Side-chain swaps in a minibinder directed at the methyltransferase RlmB

The target was RlmB, a 23S rRNA (guanosine-2'-O)-methyltransferase from Bacteroidota, and the sequence used may represent one domain of the protein. The site combined helical surface with adjoining loops and a strand residue. All structures were models, and every effect on binding described here was calculated rather than measured.

Target sequence: MADANLIYGHHPVAEAIRAGKAVEKVYFQQGIRGDMEKEFRHLTKEHGIPLQVVPREKLNKMTKGAHQGVVAYLALVEFQSLDDVLPFVFEQGQVPLLVLLDGVTDVRNFGAICRSAECMGVHAVVIAQSGSAPANEEAMKASAGALARIRVCRVRSLFSTVEMLQASGVQVVATALGERSKPVFEADFTVPTAILMGSEGEGVHPKLQKMADAVVKIPQATDFDSFNVSVAAGIVLYEAIRQRLREIESH

Starting sequence of the 68-residue binder: MKSKKEKEKEKYKEKVKKLKKKIFYKLKKKGMLFLTYKVFKEIRERVRNTDDDDEIVEIFKEFLEALD

Here is the predicted structure of the unmutated complex.
């Protein structure tokens, strides 16, 4: 099937990456060794692009064109650098509000979270290079177009990102169910904050929970399992905005 | 069941967390939020040179006092 955002071939893909085009993912043919492999491993690493090694047969299904062992999908959004976004937000005299997504792979949940984030004035949604939903047309539809407006930052590691945020004066608040978590309304969201949301099945990685400055839960009236992650994000974001709006009103 | 070392590390983390908030609020009160990233970058550079929890706390206190 032809896809308008699909490019293929050694030079076209390499040139797109070097030109700084937003590339969602590169698929590289299993078994190709040498200069081409080294080139694409270097280019994808340098530009923060996920690289997946696949059988030639998979590439053949993606395109009938002469792919030469490499196919890439262009992203629908231009990923921004958190290292640029964070100081910019502070320099504007604003109080950062960020959302970090750990393992949210469902494009509909990702899109819905981005929609809520845009509505609530979140300064950036942060995703990892691997283990994240693609910023594709399905995600754009689910976001009701919010993906064209909200800043999305793609990072190599959420672990190093949490460390950098904390060192930069941004508290990290993880969402998790458990006896050690506190009700979301007991956390202070009036300070620079990154809210860490976990995967649909596993939640926030235990190491990330330990690194977080606080762990919060949405209190439930019943013992039913848990909220859908996109709904949970909306509720937590609303509490954060409620606190910030109250601070402005009382001033 | 927490060890003495674990209890002291938790106390240290809570103290640093409170100092970070005080620095932020003092910058906010002075209308100087635009400096927040730079202030924390300078703290980070100072903190990088030590692994002593008490020394790190003192570094944060120094920056907080400098904002008075």
């Amino acid at each position: 099937m032809a896809d308008a955002n699909l490019i293929y071939g050694h030079h076209p893909v390499a040139e797109a990456i070097r030109a700084g085009k937003a590339v969602e993912k590169v698929y590289f043919q299993q078994g190709i060794r040498g200069d081409m492999e080294k080139e694409f491993r270097h280019l994808t690493k340098e530009h923060g692009i996920p690289l997946q090694v696949v059988p030639r047969e998979k590439l053949n299904k993606m395109t009938k064109g002469a792919h030469q062992g490499v196919v890439a999908y262009l992203a629908l959004v231009e990923f921004q650098s958190l290292d640029d976004v964070l100081p910019f937000v502070f320099e504007q005299g604003q109080v950062p509000l960020l959302v970090l997504l750990d393992g949210v792979t469902d494009v509909r949940n990702f899109g819905a979270i981005c929609r809520s984030a845009e509505c609530m004035g979140v300064h950036a949604v942060v995703i990892a290079q691997s283990g994240s939903a693609p910023a594709n047309e399905e995600a754009m539809k689910a976001s009701a177009g919010a993906l064209a407006r909200i800043r999305v930052c793609r990072v190599r590691s959420l672990f190093s990102t949490v460390e950098m945020l904390q060192a930069s004066g941004v508290q990290v608040v993880a969402t998790a169910l458990g006896e050690r978590s506190k009700p979301v309304f007991e956390a202070d969201f009036t300070v620079p904050t990154a809210i860490l949301m976990g995967s649909e099945g596993e939640g926030v990685h235990p190491k990330l929970q330990k690194m977080a400055d606080a762990v919060v839960k949405i209190p439930q009236a019943t013992d039913f399992d848990s909220f859908n992650v996109s709904v949970a994000a909306g509720i937590v974001l609303y509490e954060a905005i409620r606190q910030r709006l109250r601070e402005i009103e009382s001033h | 069941m927490k060890s003495k070392k674990e209890k002291e590390k938790e106390k240290y983390k809570e103290k640093v967390k409170k100092l970070k908030k005080k620095i932020f609020y003092k910058l906010k009160k002075k209308g100087m939020l635009f400096l927040t990233y730079k202030v924390f970058k300078e703290i980070r550079e100072r903190v990088r040179n030590t692994d002593d929890d008490d020394e790190i706390v003192e570094i944060f206190k120094e920056f907080l006092e400098a904002l008075d």

The binder's first helix faced target residues Val95, Gln166, Asp188, Thr190 to Pro192, Asp213 and Glu247. Its second helix lay along the target's Leu86 to Gly93 and Ala167 to Gly169 stretches. Each mutant carried one binder swap and was compared with the current lead, initially the starting design.

The first swap, K28M, replaced a first-helix lysine that formed a salt bridge with the target's Glu247. Predicted binding was weaker. Methionine only grazed Glu247, suggesting that a chain of similar length could not substitute for the positive charge.

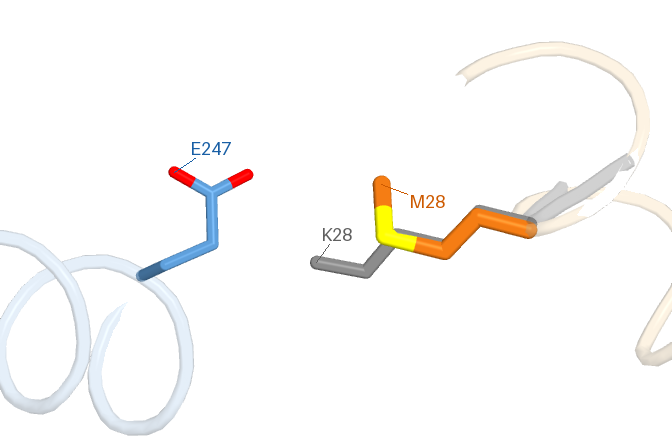
K28M beside the target's Glu247, with the old side chain in gray, the new one in orange and the target in blue. In every panel, a dashed line is a polar contact in that particular model; the text counts only contacts that most of the models share.

L33S changed a second-helix leucine that rested against Gly93 in a target loop. The swap was predicted to be strongly deleterious, and the mutant could not be placed reliably on the target. Glycine leaves the backbone exposed, and serine was probably too small and polar to cover it.

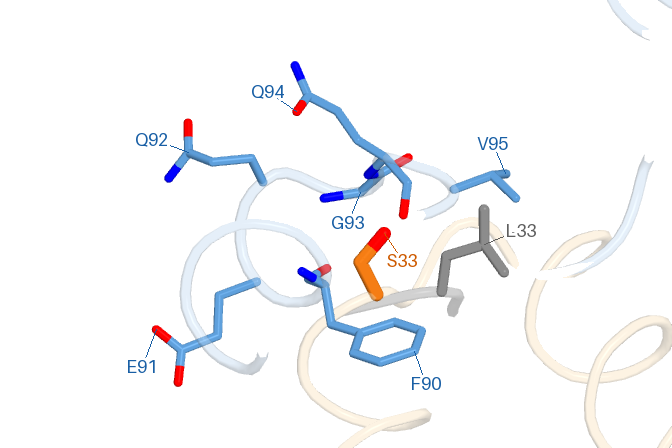
L33S, laid onto the earlier design's pose, with target residues Phe90 to Val95.

In the first helix, Tyr25 hydrogen-bonded to the target's Asp188 and Thr190 and leaned on Val191. With Y25S, predicted binding was much weaker, and no dependable binding geometry emerged. Serine retains a hydroxyl but presumably held it too far from this loop.

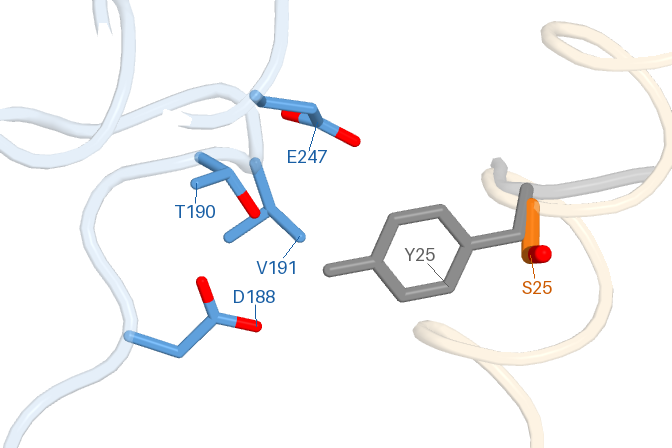
Y25S with target residues Asp188, Thr190, Val191 and Glu247.

R44K altered a second-helix arginine that lay against the target's Ala167 and hydrogen-bonded to that residue's backbone and to Ser168. Predicted binding fell sharply. Lysine still touched Ala167 but made neither hydrogen bond. Since the charge was conserved, the reach and branched donor arrangement of the guanidinium group were the likely requirement.

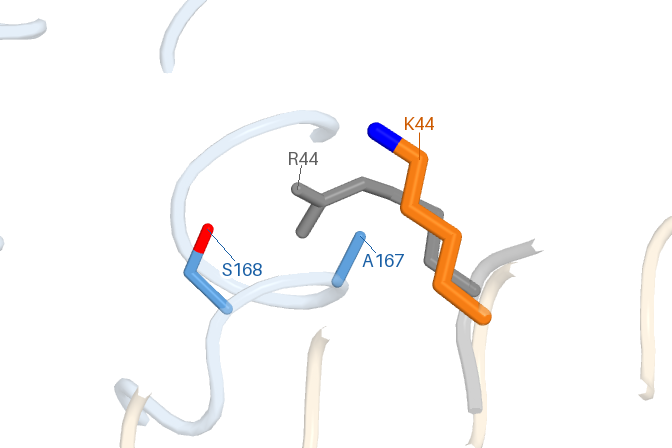
R44K with the target's Ala167 and Ser168.

F24L exchanged the first-helix phenylalanine that sat on a hydrophobic patch formed by the target's Val95, Val191 and Pro192. This was predicted to be deleterious. Leucine contacted Gly169 instead, and its neighbors rearranged. Binder Lys28 gained bonds to Asp188 and Thr190, and Leu33 reached Val95, but Lys20 lost Gln166 and Tyr25 lost Thr190 and Val191. The broad ring may have been needed both to cover the patch and to position the helix.

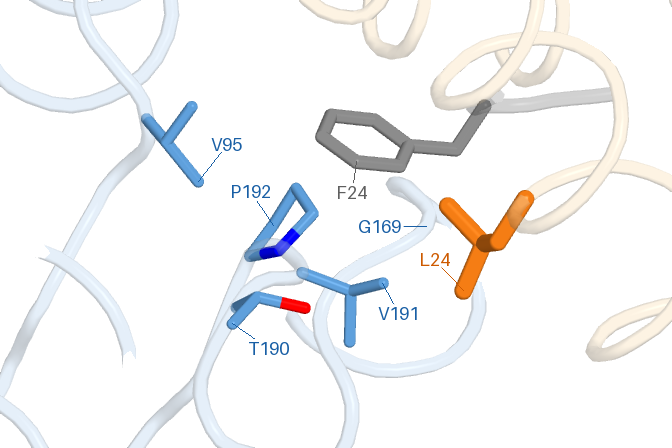
F24L with target residues Val95, Gly169, Thr190, Val191 and Pro192.

Binder Lys20, also in the first helix, donated a hydrogen bond to the backbone of the target's Gln166. K20M was predicted to be neutral, so lysine stayed. Methionine settled against Ala167; either this offset the lost bond or the bond had contributed little.

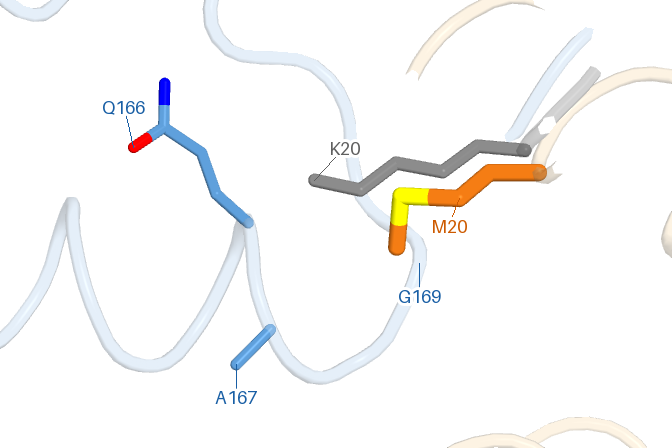
K20M with target residues Gln166, Ala167 and Gly169.

One helical turn earlier, Lys17 touched the target's Asp213 and hydrogen-bonded to its backbone. K17H gave stronger predicted binding and became the current lead. Histidine remained against Asp213 but hydrogen-bonded to Gln171, on a target strand. A compact ring may have engaged both residues with less loss of freedom than a flexible lysine.

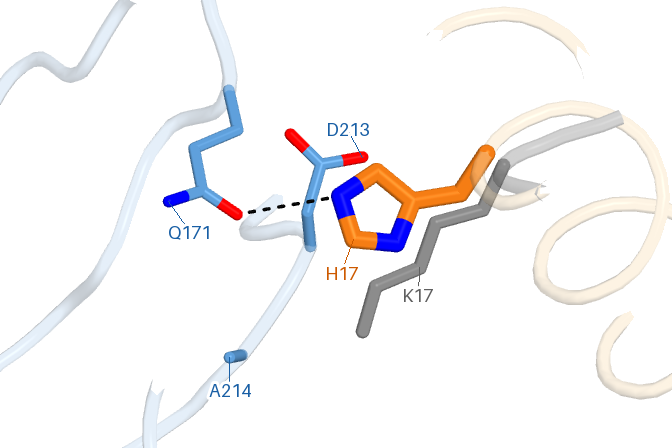
K17H with target residues Gln171, Asp213 and Ala214.

L33I revisited the binder leucine lying over the target's Gly93. It was predicted to be beneficial, and the current lead thereafter carried both His17 and Ile33. Isoleucine touched the same glycine, so the contacts did not explain the gain, although its β-branched shape may have fitted the loop more closely.

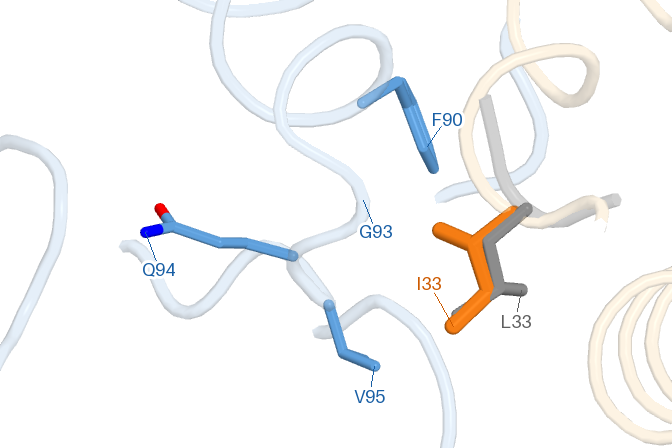
L33I with target residues Phe90, Gly93, Gln94 and Val95.

In K20R, arginine took the place of the binder lysine bonded to the target's Gln166 backbone. Predicted binding was essentially unchanged, and the swap was not adopted. Arginine preserved the hydrogen bond and also lay against Gln166. Together with the methionine result, this suggested a position tolerant of long side chains, charged or not.

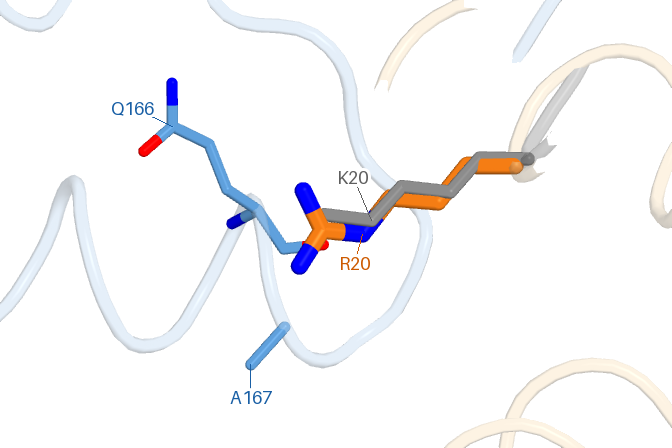
K20R with the target's Gln166 and Ala167.

Y25R replaced the binder tyrosine that engaged the target's Asp188, Thr190 and Val191. The predicted effect was neutral, and tyrosine was retained. Arginine gave up Thr190 and Val191 but formed a salt bridge with Asp188, while binder Lys21 lost its own bridge to that aspartate. These changes appeared to balance. Unlike serine, both tyrosine and arginine were long enough to present a donor to Asp188.

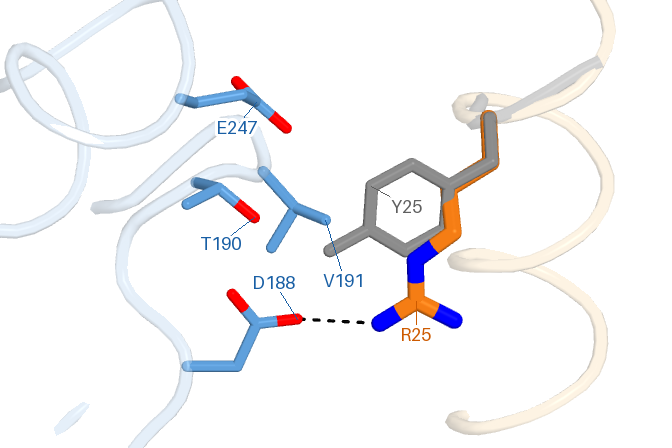
Y25R with target residues Asp188, Thr190, Val191 and Glu247.

Thr50 lay in a binder loop and had no persistent contact with the target. T50I left predicted binding about the same and was not carried forward. Isoleucine was likewise out of contact, consistent with a position outside the interface.

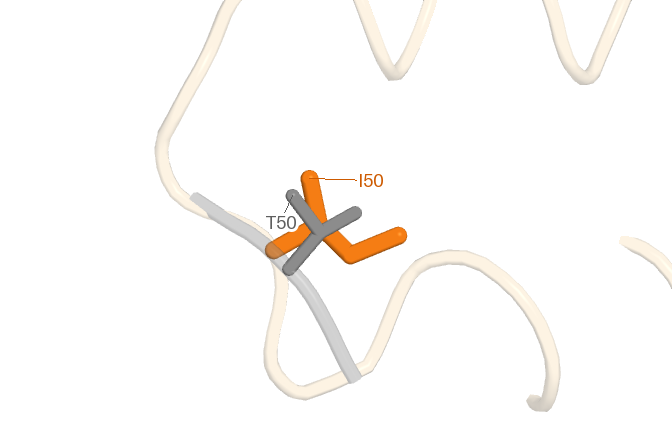
T50I, with no target residue near enough to be drawn.

F24E put a carboxylate in place of the binder ring covering the target's Val95, Val191 and Pro192. Predicted binding was far weaker, and the model offered no trustworthy arrangement of the complex. Burying a charge against this nonpolar patch would probably have cost hydration without supplying a partner.

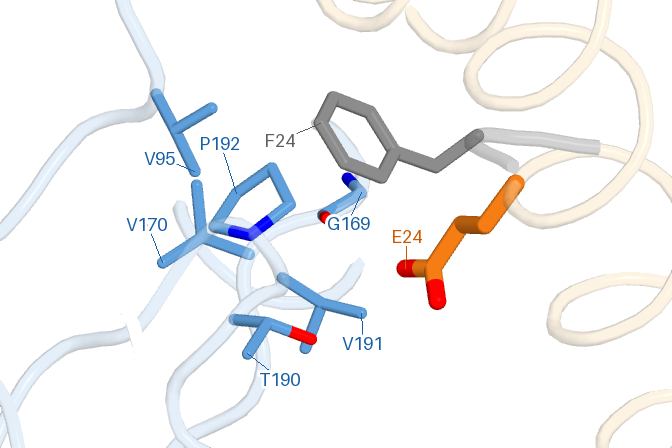
F24E with target residues Val95, Gly169, Val170, Thr190, Val191 and Pro192.

In the current lead, second-helix Phe34 rested on the target's Glu91 and shared a backbone-to-backbone hydrogen bond with Phe90. F34H was predicted to be neutral and was set aside. Histidine kept the Glu91 contact without the backbone bond, implying that a smaller, more polar ring sufficed beside this acidic residue.

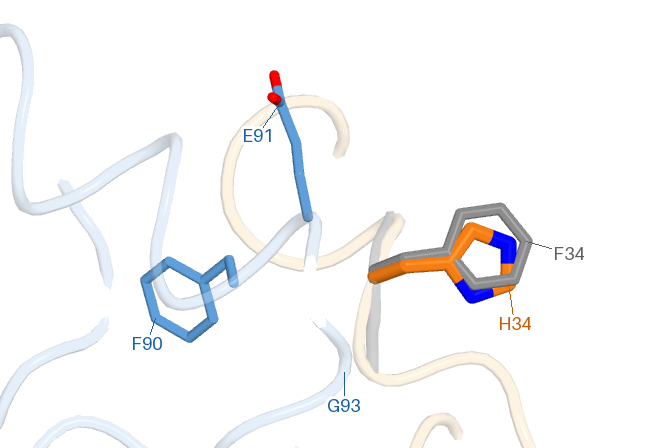
F34H with target residues Phe90, Glu91 and Gly93.

F40L shortened a second-helix side chain that spanned the target's Ser168 and Gly169. The mutant had weaker predicted binding. Leucine reached only Ser168, and binder His17 now touched Gln171 without hydrogen-bonding to it. A flat ring probably covered this shallow surface better than a branched chain.

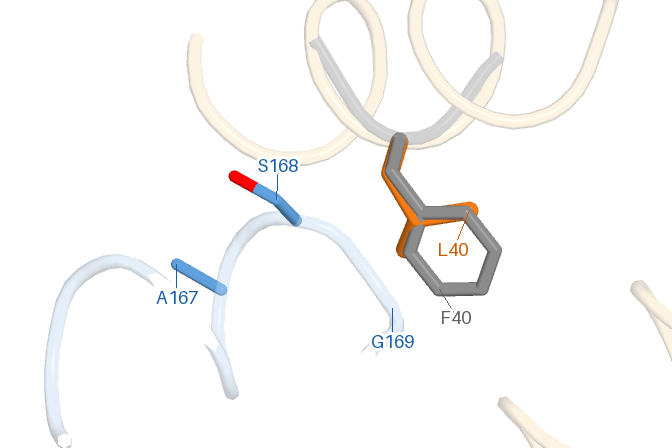
F40L with target residues Ala167, Ser168 and Gly169.

F24I introduced isoleucine at the binder position facing the target's Val95, Val191 and Pro192. The swap was predicted to be highly deleterious. Isoleucine kept Val191 and Pro192 and added Gly169, but missed Val95. Binder Lys28 gained a hydrogen bond to the Thr190 backbone, whereas His17 and Tyr25 lost theirs to Gln171 and Thr190, and Lys21 slipped off Val191. As with leucine, hydrophobicity alone seemed unable to reproduce the ring's fit.

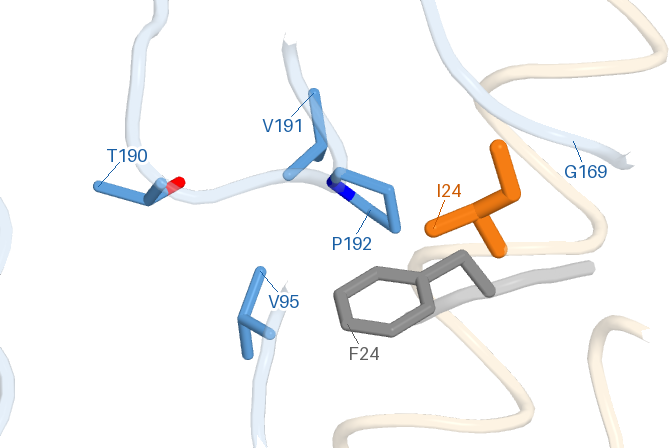
F24I with target residues Val95, Gly169, Thr190, Val191 and Pro192.

I33K placed lysine where the binder's isoleucine covered the target's Gly93. Predicted binding weakened, although lysine hydrogen-bonded to the Gly93 backbone and touched Val95. These contacts perhaps failed to repay the cost of confining a flexible, charged chain where a compact nonpolar one had fitted.

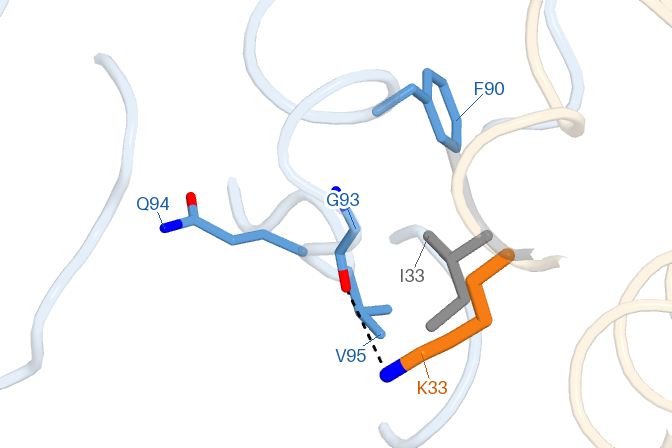
I33K with target residues Phe90, Gly93, Gln94 and Val95.

The best design overall therefore carried K17H and L33I. Its predicted binding was much stronger than that of the starting design, and its interface was modelled with confidence.

Final sequence: MKSKKEKEKEKYKEKVHKLKKKIFYKLKKKGMIFLTYKVFKEIRERVRNTDDDDEIVEIFKEFLEALD

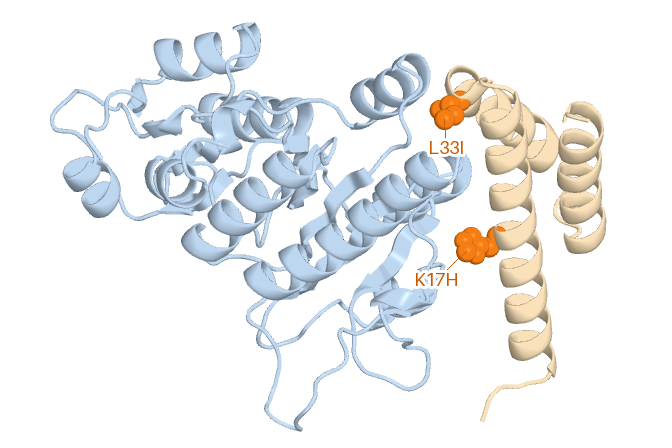
The final complex, with the target in pale blue, the binder in pale orange and the side chains that differ from the start as orange spheres.

The predictions favored a binder that covered the target's nonpolar and backbone surfaces and reached the polar groups around them. They preferred phenylalanine at position 24, over Val95, Val191 and Pro192, and at position 40, over Ser168 and Gly169, with isoleucine at 33 against Gly93. Favored polar anchors were histidine at 17 for Gln171, a long donor such as tyrosine or arginine at 25 for Asp188, lysine at 28 for Glu247, and arginine at 44 for Ala167 and Ser168. Binder positions 20, 34 and 50 tolerated the swaps tried. Binder Lys21, Thr36 and Tyr37 also contacted the target, the tyrosine across Leu86, Pro87, Phe90 and Ser168, but were never varied. The models argued against aliphatic replacements for the rings at 24 and 40, an acid at 24, serine at 25 or 33, lysine at 33 or 44, and removal of the charge at 28.